A binder for this site on a bacterial isocitrate lyase/phosphoenolpyruvate mutase family protein faces a mixed chemical problem. A target strand offers backbone groups that need hydrogen-bond partners, while the surrounding helices and loops set greasy side chains beside charged ones.

The target sequence is: MTDPQSKFERFRALHTRDRAFVIPNPLDAGTARLLTRLGFEALATTSAGYAFAKARRDAPGSLTRDEILANAAEIVAATDLPVSADLQDGFGAAPDCRAETIRQACDIGLVGGSIEDPTADPAAPIHDFDLAVERIQAAAEAARGRPFLLTAVTR

The starting design, a 69-residue minibinder, is: DPYEDNFWLLITIELPNGIVNVFMEFDKDFKLLVENITTNNPDLSVKVKTKYKDGILTITITIKDKDDQ

In silico complex, binder last:
Amino acid sequence: MTDPQSKFERFRALHTRDRAFVIPNPLDAGTARLLTRLGFEALATTSAGYAFAKARRDAPGSLTRDEILANAAEIVAATDLPVSADLQDGFGAAPDCRAETIRQACDIGLVGGSIEDPTADPAAPIHDFDLAVERIQAAAEAARGRPFLLTAVTR
Amino acid sequence: DPYEDNFWLLITIELPNGIVNVFMEFDKDFKLLVENITTNNPDLSVKVKTKYKDGILTITITIKDKDDQ
Repeated sequence: MTDPQSKFERFRALHTRDRAFVIPNPLDAGTARLLTRLGFEALATTSAGYAFAKARRDAPGSLTRDEILANAAEIVAATDLPVSADLQDGFGAAPDCRAETIRQACDIGLVGGSIEDPTADPAAPIHDFDLAVERIQAAAEAARGRPFLLTAVTR
Repeated sequence: DPYEDNFWLLITIELPNGIVNVFMEFDKDFKLLVENITTNNPDLSVKVKTKYKDGILTITITIKDKDDQ
């Protein structure tokens, strides 16, 4: 099994090179193995795809952190590729909750994780975006010094 | 550990007319070391500013249409 530091170096390189890459969404260990054999360079989990595969609803609060991270750990164990996880909103409004989510993500061997921040005004034309640093600062501090890419998604 | 004090941040902005990705690497003092901006819409102009003051990191991303609305 390739160590997380080596996986992270490959993942970081994908973000700094000239050509784009495709990151597909496995649902479980089986799909992770298939996508690895197909030659993709990295994998990303999907909370919506996981919920659908388990005949669960993908509604706010319907999936726990433990369920999401267990699914991610299963995928990490099934591939030598770098894996990033869909961590939804970070599983709590408090900064300490988001930081704990990031620490657990790092501990299971993920090289990245995304937290959605819905602060953008969807009716506005293209404008300046100020990232709400307070909302992700604890997560960023938890990721500091780890081979881990924190992704903030805004719409 | 070669990454002990650095951290990496990707900001993904999903717009009706495209996606903008801003990849950044910061050192322990939140000084920006690496910046890579990508988009699937070549008509978008993207500029990034970072500021770290009083313990707060502020990242400002300005997106405009190159074709002038």

Every structure and every change in binding here is computed, and none is checked by experiment. Each round edits the running best, the top-ranked binder so far.

Round 1. Does changing proline 2 to glycine, glutamate 14 to tryptophan and phenylalanine 23 to histidine make this binder stickier to the target?

Result: No, it is predicted to be far less sticky. Binder Glu14 had a salt bridge to target Arg155, binder Phe23 lay against target His15, Thr16 and Leu149, and the proline made little contact. Losing the charge pair and hydrophobic cover plausibly hurts, but the variant cannot be placed reliably, so its contacts are unknown.

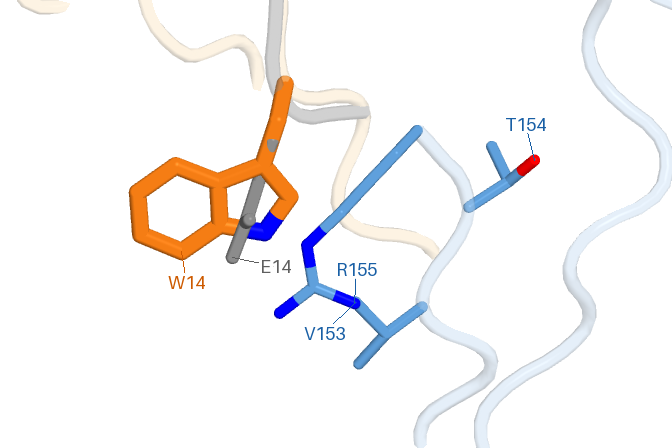
Glutamate 14 to tryptophan, overlaid on the earlier pose near target Val153, Thr154 and Arg155, with the old side chain gray, the new orange and the target blue. Throughout, dashed lines are the polar contacts of just the one model drawn; the text follows the consensus of the predictions, so the two can differ.

Round 2. Does the variant with asparagine 6 to leucine and leucine 57 to lysine retain, exceed or fall short of the binding of the running best?

Result: It retains it in the prediction, and the start stays in place. Position 6 bonds to target Gly145 through its backbone, which leucine can also do. Binder Lys57 still touches target Val133 and adds backbone bonds there and at Glu134, perhaps offset by one lost at target Arg144.

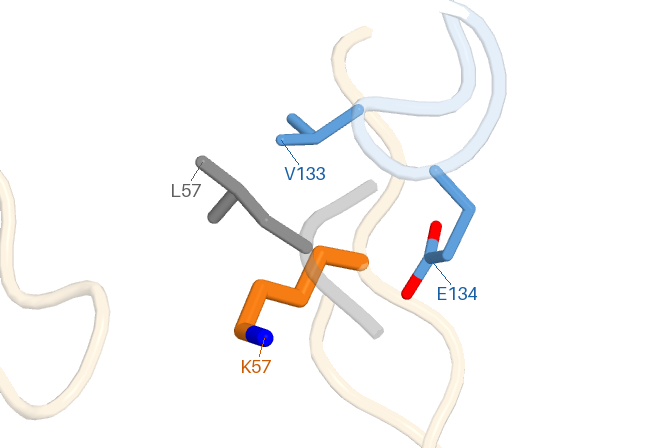
Leucine 57 to lysine, beside target Val133 and Glu134.

Round 3. Is the variant with threonine 12 to isoleucine and phenylalanine 23 to tyrosine a stronger binder?

Result: Yes, it is predicted to be stronger, and both edits carry forward. On the binder's first strand, Ile12 keeps the backbone pairing with target Ala152 and Thr154 and adds packing against Thr151. Binder Tyr23 keeps phenylalanine's neighbours. The extra nonpolar contact is a likely reason, though this round cannot separate the edits.

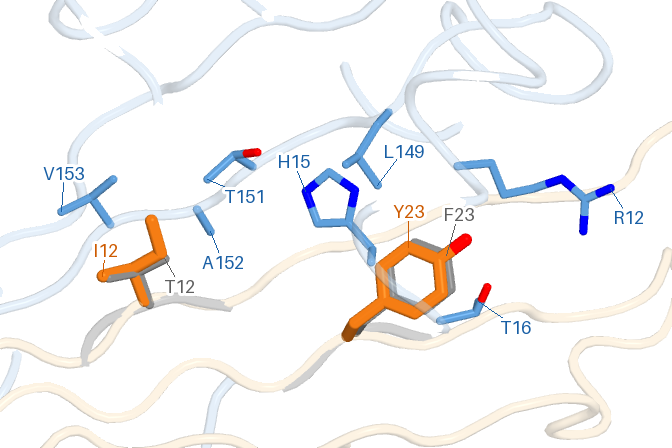
Threonine 12 to isoleucine and phenylalanine 23 to tyrosine, with target His15, Thr16, Leu149, Thr151 and Val153.

Round 4. Does changing isoleucine 13 to histidine make the binder stickier?

Result: Yes, it is modelled as stickier, and histidine is kept. This strand position still rests on target Phe129, but now hydrogen-bonds to Thr154 and reaches Arg155. A ring that can both pack and hydrogen-bond seems suited to this partly polar patch.

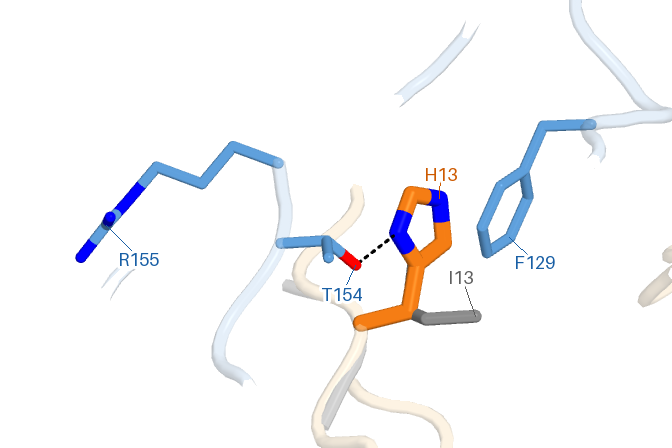
Isoleucine 13 to histidine, among target Phe129, Thr154 and Arg155.

Round 5. Does the isoleucine 12 to threonine variant retain, exceed or fall short of the running best's binding?

Result: Its predicted binding falls short. The backbone pairing survives, but the contact with target Thr151 goes. This isolates position 12 and suggests that isoleucine's larger, nonpolar side chain adds something that strand pairing alone does not.

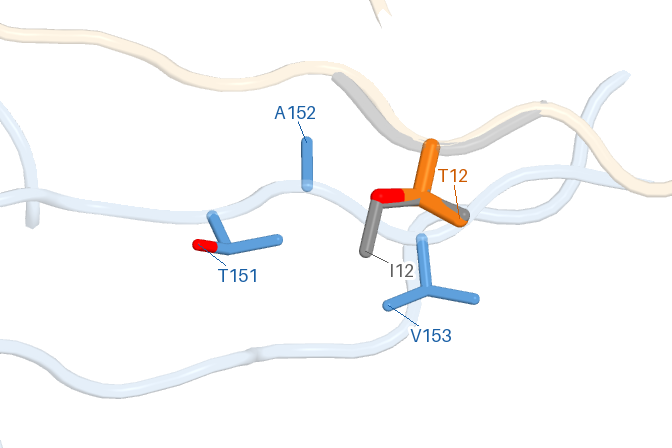
Isoleucine 12 to threonine, opposite target Thr151, Ala152 and Val153.

Round 6. Is the variant with histidine 13 to isoleucine and asparagine 36 to threonine a stronger binder?

Result: No, it is computed to be weaker. Binder Ile13 gives up the hydrogen bond to target Thr154 and the contact with Arg155, undoing round 4. On the binder's third strand, Thr36 loses asparagine's bond to the backbone of target His15, which may add to the cost.

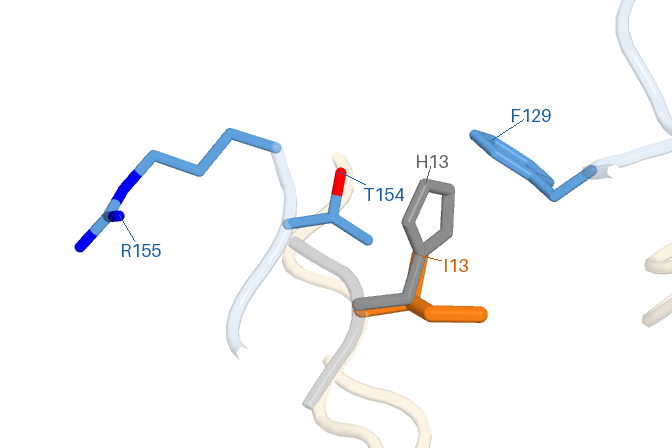
Histidine 13 to isoleucine, with target Phe129, Thr154 and Arg155.

Round 7. Does changing aspartate 5 to glycine and isoleucine 12 to threonine make the binder stickier?

Result: No, it is predicted to be about equally sticky, and neither edit is kept. Binder Thr12 again loses target Thr151, while the loop glycine only grazes target Arg144, which aspartate held. Since threonine alone is harmful, glycine may be compensating, although its contacts do not show how.

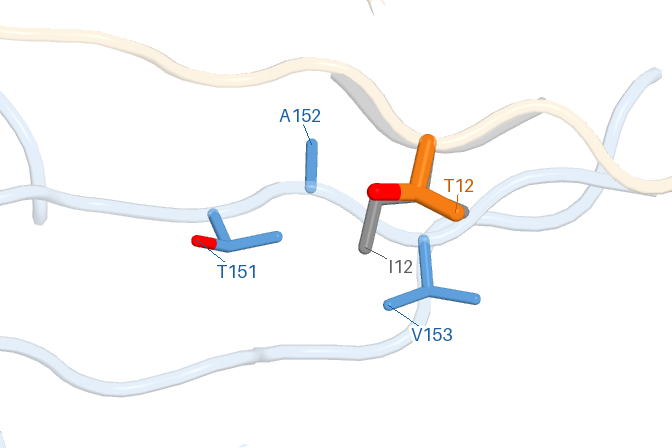
Isoleucine 12 to threonine, beside target Thr151, Ala152 and Val153.

Round 8. With aspartate 5 to glycine and asparagine 6 to arginine, does binding match, exceed or fall short of the running best's?

Result: It exceeds it in the model, and both edits carry forward. These loop positions keep their backbone bonds to target Arg144 and Gly145, and no new contact explains the gain. Glycine's flexibility may help the loop settle, but arginine could also contribute.

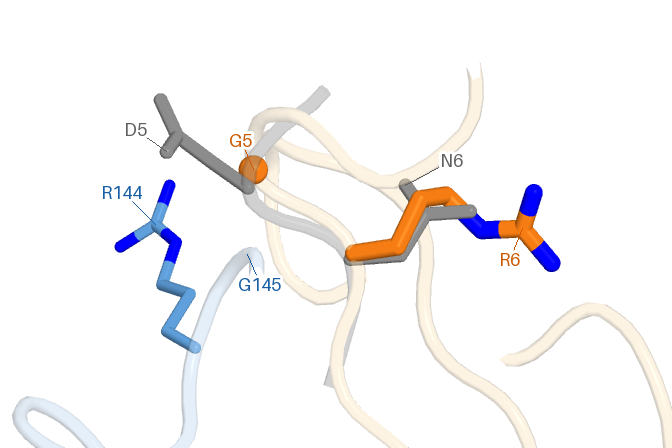
Aspartate 5 to glycine and asparagine 6 to arginine, near target Arg144 and Gly145.

Round 9. Is the variant with isoleucine 12 to leucine, glutamate 25 to glutamine and asparagine 36 to leucine a stronger binder?

Result: No, it is expected to be much weaker. The binder's neutral Gln25 cannot keep the salt bridge to target Arg12. Its Leu36 touches target Thr16 but has no polar side chain for the His15 backbone, and its Leu12 shifts from target Thr151 to Val153. Any of these could contribute.

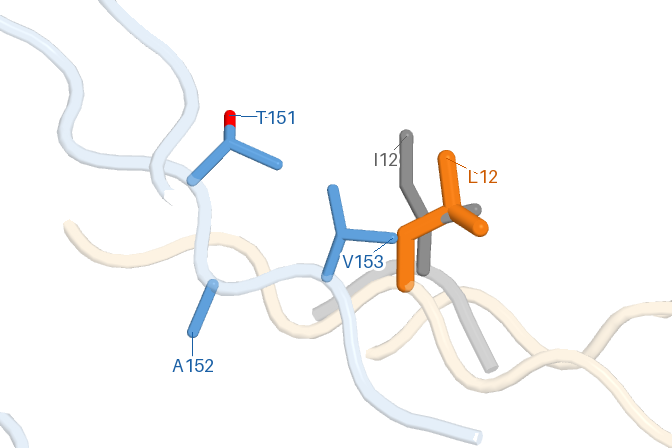
Isoleucine 12 to leucine, opposite target Thr151, Ala152 and Val153.

Round 10. Does changing threonine 62 to serine make the binder stickier?

Result: No, it is modelled as about equally sticky, so threonine stays. On the binder's fifth strand, Thr62 packs against and hydrogen-bonds to target Asp128, whereas serine hardly reaches it. That interaction appears to be worth little.

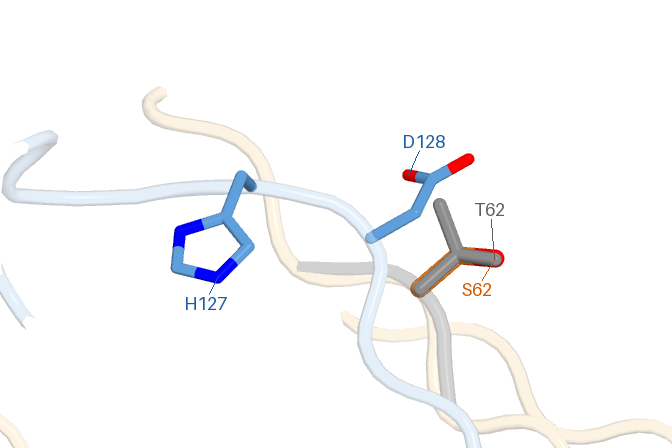
Threonine 62 to serine, near target His127 and Asp128.

Round 11. Does the variant with leucine 10 to threonine, histidine 13 to threonine and threonine 60 to lysine retain, exceed or fall short of the running best's binding?

Result: It is predicted to fall short. The binder's shorter Thr10 loses target Leu149, its Thr13 still bonds to target Thr154 but misses Arg155, and its Lys60 touches target Asp130 without the former hydrogen bond. Thinner packing along the first strand is one plausible cause.

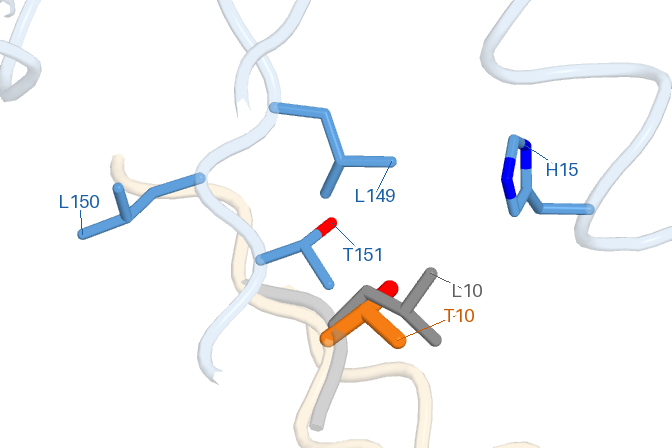
Leucine 10 to threonine, with target His15, Leu149, Leu150 and Thr151.

Round 12. Is the tyrosine 3 to phenylalanine variant a stronger binder?

Result: No, it is computed to bind about as well, and tyrosine stays. Removing the hydroxyl costs this loop residue its hydrogen bond to target Glu9, but the ring still lies against target Gln5, Phe8, Gly145 and Pro147. The hydroxyl therefore seems dispensable.

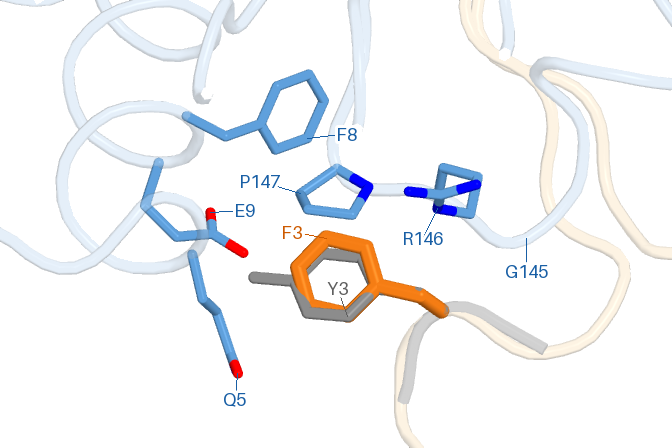
Tyrosine 3 to phenylalanine, among target Gln5, Phe8, Glu9 and Pro147.

Round 13. Does changing tryptophan 8 to phenylalanine, tyrosine 23 to phenylalanine and phenylalanine 30 to serine make the binder stickier?

Result: No, predicted stickiness is about the same, and the running best stands. The smaller ring at binder position 8 still meets target Phe8, Arg12 and Leu149, and position 23 keeps its partners too. Binder Ser30 swaps packing on target Arg144 for a hydrogen bond. The ring swaps seem tolerated, though opposing effects could cancel.

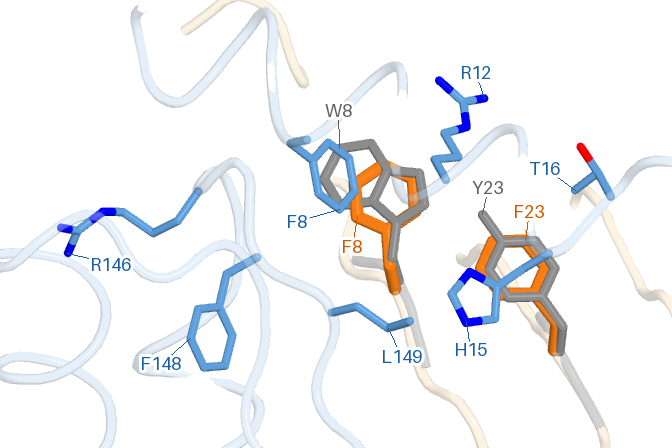
Tryptophan 8 to phenylalanine and tyrosine 23 to phenylalanine, with target Phe8, Arg12, His15, Thr16 and Leu149.

Round 14. With leucine 10 to asparagine and glutamate 25 to glutamine, does binding match, exceed or fall short of the running best's?

Result: It falls far short in the prediction. Binder Asn10 keeps leucine's contacts but sets a polar amide against greasy target Leu149, and binder Gln25 again loses the salt bridge to target Arg12. Both variants carrying Gln25 fare very poorly, which implicates that charge pair without isolating it.

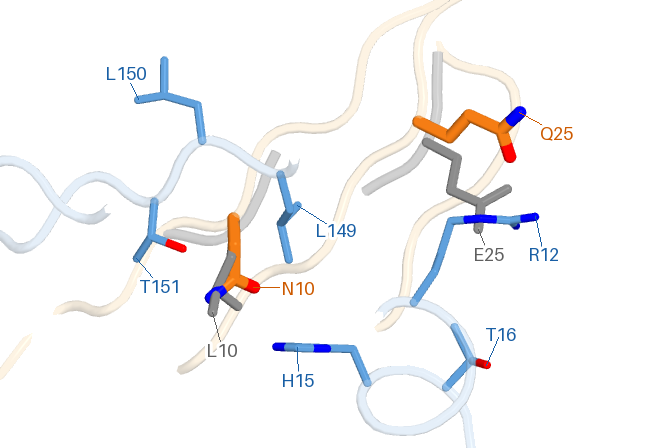
Leucine 10 to asparagine and glutamate 25 to glutamine, near target Arg12, Leu149 and Thr151.

Round 15. Is the variant with glutamate 4 to asparagine and leucine 10 to methionine a stronger binder?

Result: No, it is modelled as weaker. Position 4 loses only a glancing touch on target Gly145, while binder Met10 keeps leucine's partners and adds target His15. Binder Thr62 loses its seemingly minor hydrogen bond. These contacts do not explain the drop, though ordering methionine's more flexible chain may carry a cost.

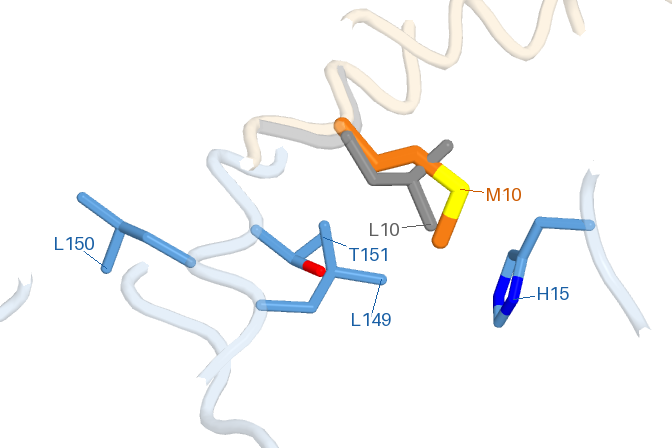
Leucine 10 to methionine, with target His15, Leu149, Leu150 and Thr151.

Round 16. Does changing phenylalanine 7 to leucine, tryptophan 8 to tyrosine and phenylalanine 30 to serine make the binder stickier?

Result: Yes, it is predicted to be stickier, and all three edits carry forward. Binder Leu7 stays on target Ala140 and trades Leu150 for Arg144, while binder Tyr8 keeps tryptophan's contacts. The binder's Ser30 and Asp27 backbone now hydrogen-bond to target Arg144. A better fit around that arginine may be responsible, though Ser30 brings no net gain with its round 13 companions.

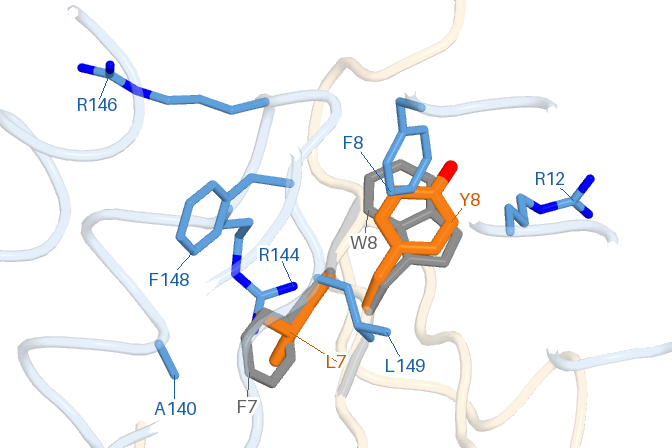
Tryptophan 8 to tyrosine and phenylalanine 7 to leucine, with target Phe8, Arg12, Ala140, Arg144 and Leu149.

Round 17. Does the variant with tyrosine 3 to aspartate, glycine 5 to glutamate and isoleucine 63 to leucine retain, exceed or fall short of the running best's binding?

Result: Its computed binding falls short. Binder Asp3 makes no lasting contact where tyrosine covered target Gln5, Phe8, Arg146 and Pro147. Binder Glu5 keeps the backbone bond to target Arg144, and binder Leu63 gains backbone pairing with target His127. Losing the ring, the glycine or both probably outweighs that gain.

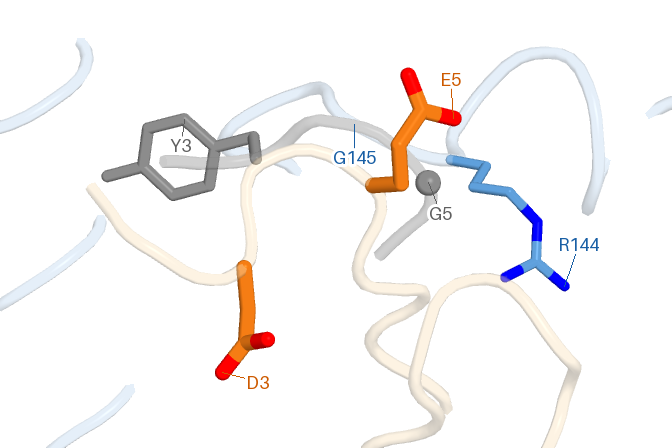
Tyrosine 3 to aspartate and glycine 5 to glutamate, with the old binder overlaid on the new pose near target Arg144 and Gly145.

Round 18. Is the variant with arginine 6 to threonine and leucine 7 to tryptophan a stronger binder?

Result: No, it is expected to be weaker. Both positions keep their partners, but target Arg144 loses its bonds to binder Asp27 and Ser30 and takes up the backbone of binder Lys28 instead. Bulky tryptophan may disturb the arrangement there, although the loss of binder Arg6 could also matter.

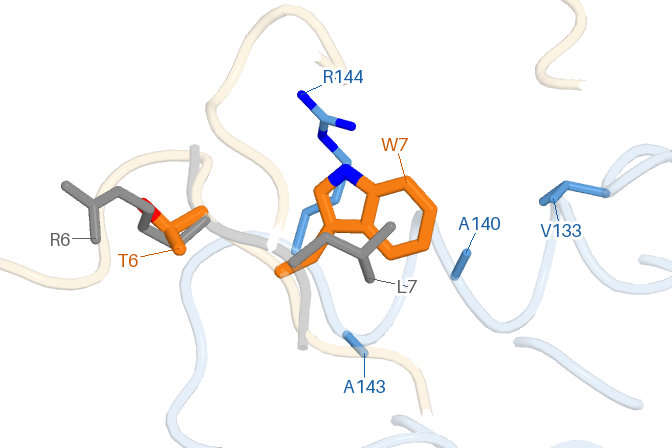
Leucine 7 to tryptophan and arginine 6 to threonine, near target Val133, Ala140, Ala143 and Arg144.

Round 19. Does changing glycine 5 to glutamine make the binder stickier?

Result: No, it is predicted to be less sticky. Glutamine keeps the backbone bond to target Arg144 and adds packing there, but binder Tyr3 loses target Arg146 and Pro147. A side chain here may reshape the loop unfavorably, which also fits the aspartate and glutamate variants.

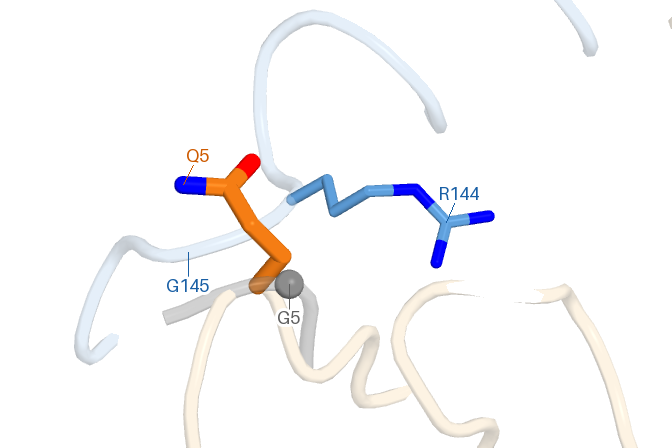
Glycine 5 to glutamine, beside target Arg144 and Gly145.

The overall best is the round 16 design, which has a confidently modelled interface and is predicted to bind far better than the start. Its sequence is: DPYEGRLYLLIIHELPNGIVNVYMEFDKDSKLLVENITTNNPDLSVKVKTKYKDGILTITITIKDKDDQ

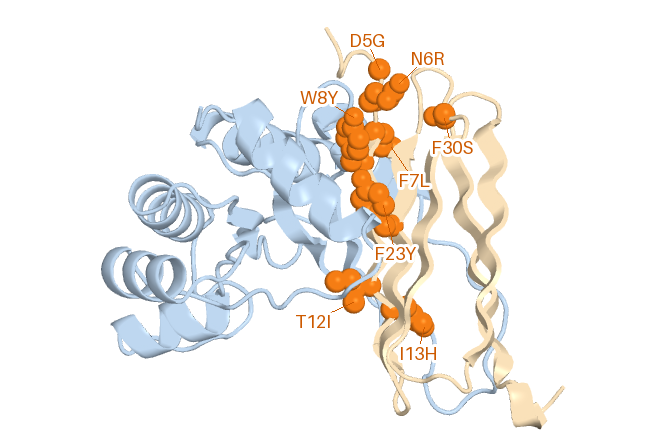
The whole final complex, with the target pale blue, the binder pale orange and side chains that differ from the start as orange spheres.

The predictions favor a binder whose first strand pairs with the backbone of target Leu150, Ala152 and Thr154, and whose fifth strand pairs with target Phe129 and Leu131. On that frame, single edits support isoleucine at 12 against target Thr151, histidine at 13 for combined packing and hydrogen bonding, and glycine at 5 in the loop.

Combined edits suggest, less certainly, leucine at 10, aromatic rings at 3, 8 and 23, and glutamates at 14 and 25 facing target Arg155 and Arg12. They also favor leucine at 7 with serine at 30 around target Arg144, and asparagine at 36 for the backbone of target His15. The binder's Tyr3 hydroxyl and Thr62 hydrogen bond appear optional. The predictions disfavor variants that remove the salt bridges, put small polar residues at 3 or 10, or place tryptophan at 7, and an added contact alone is no assurance of a better design.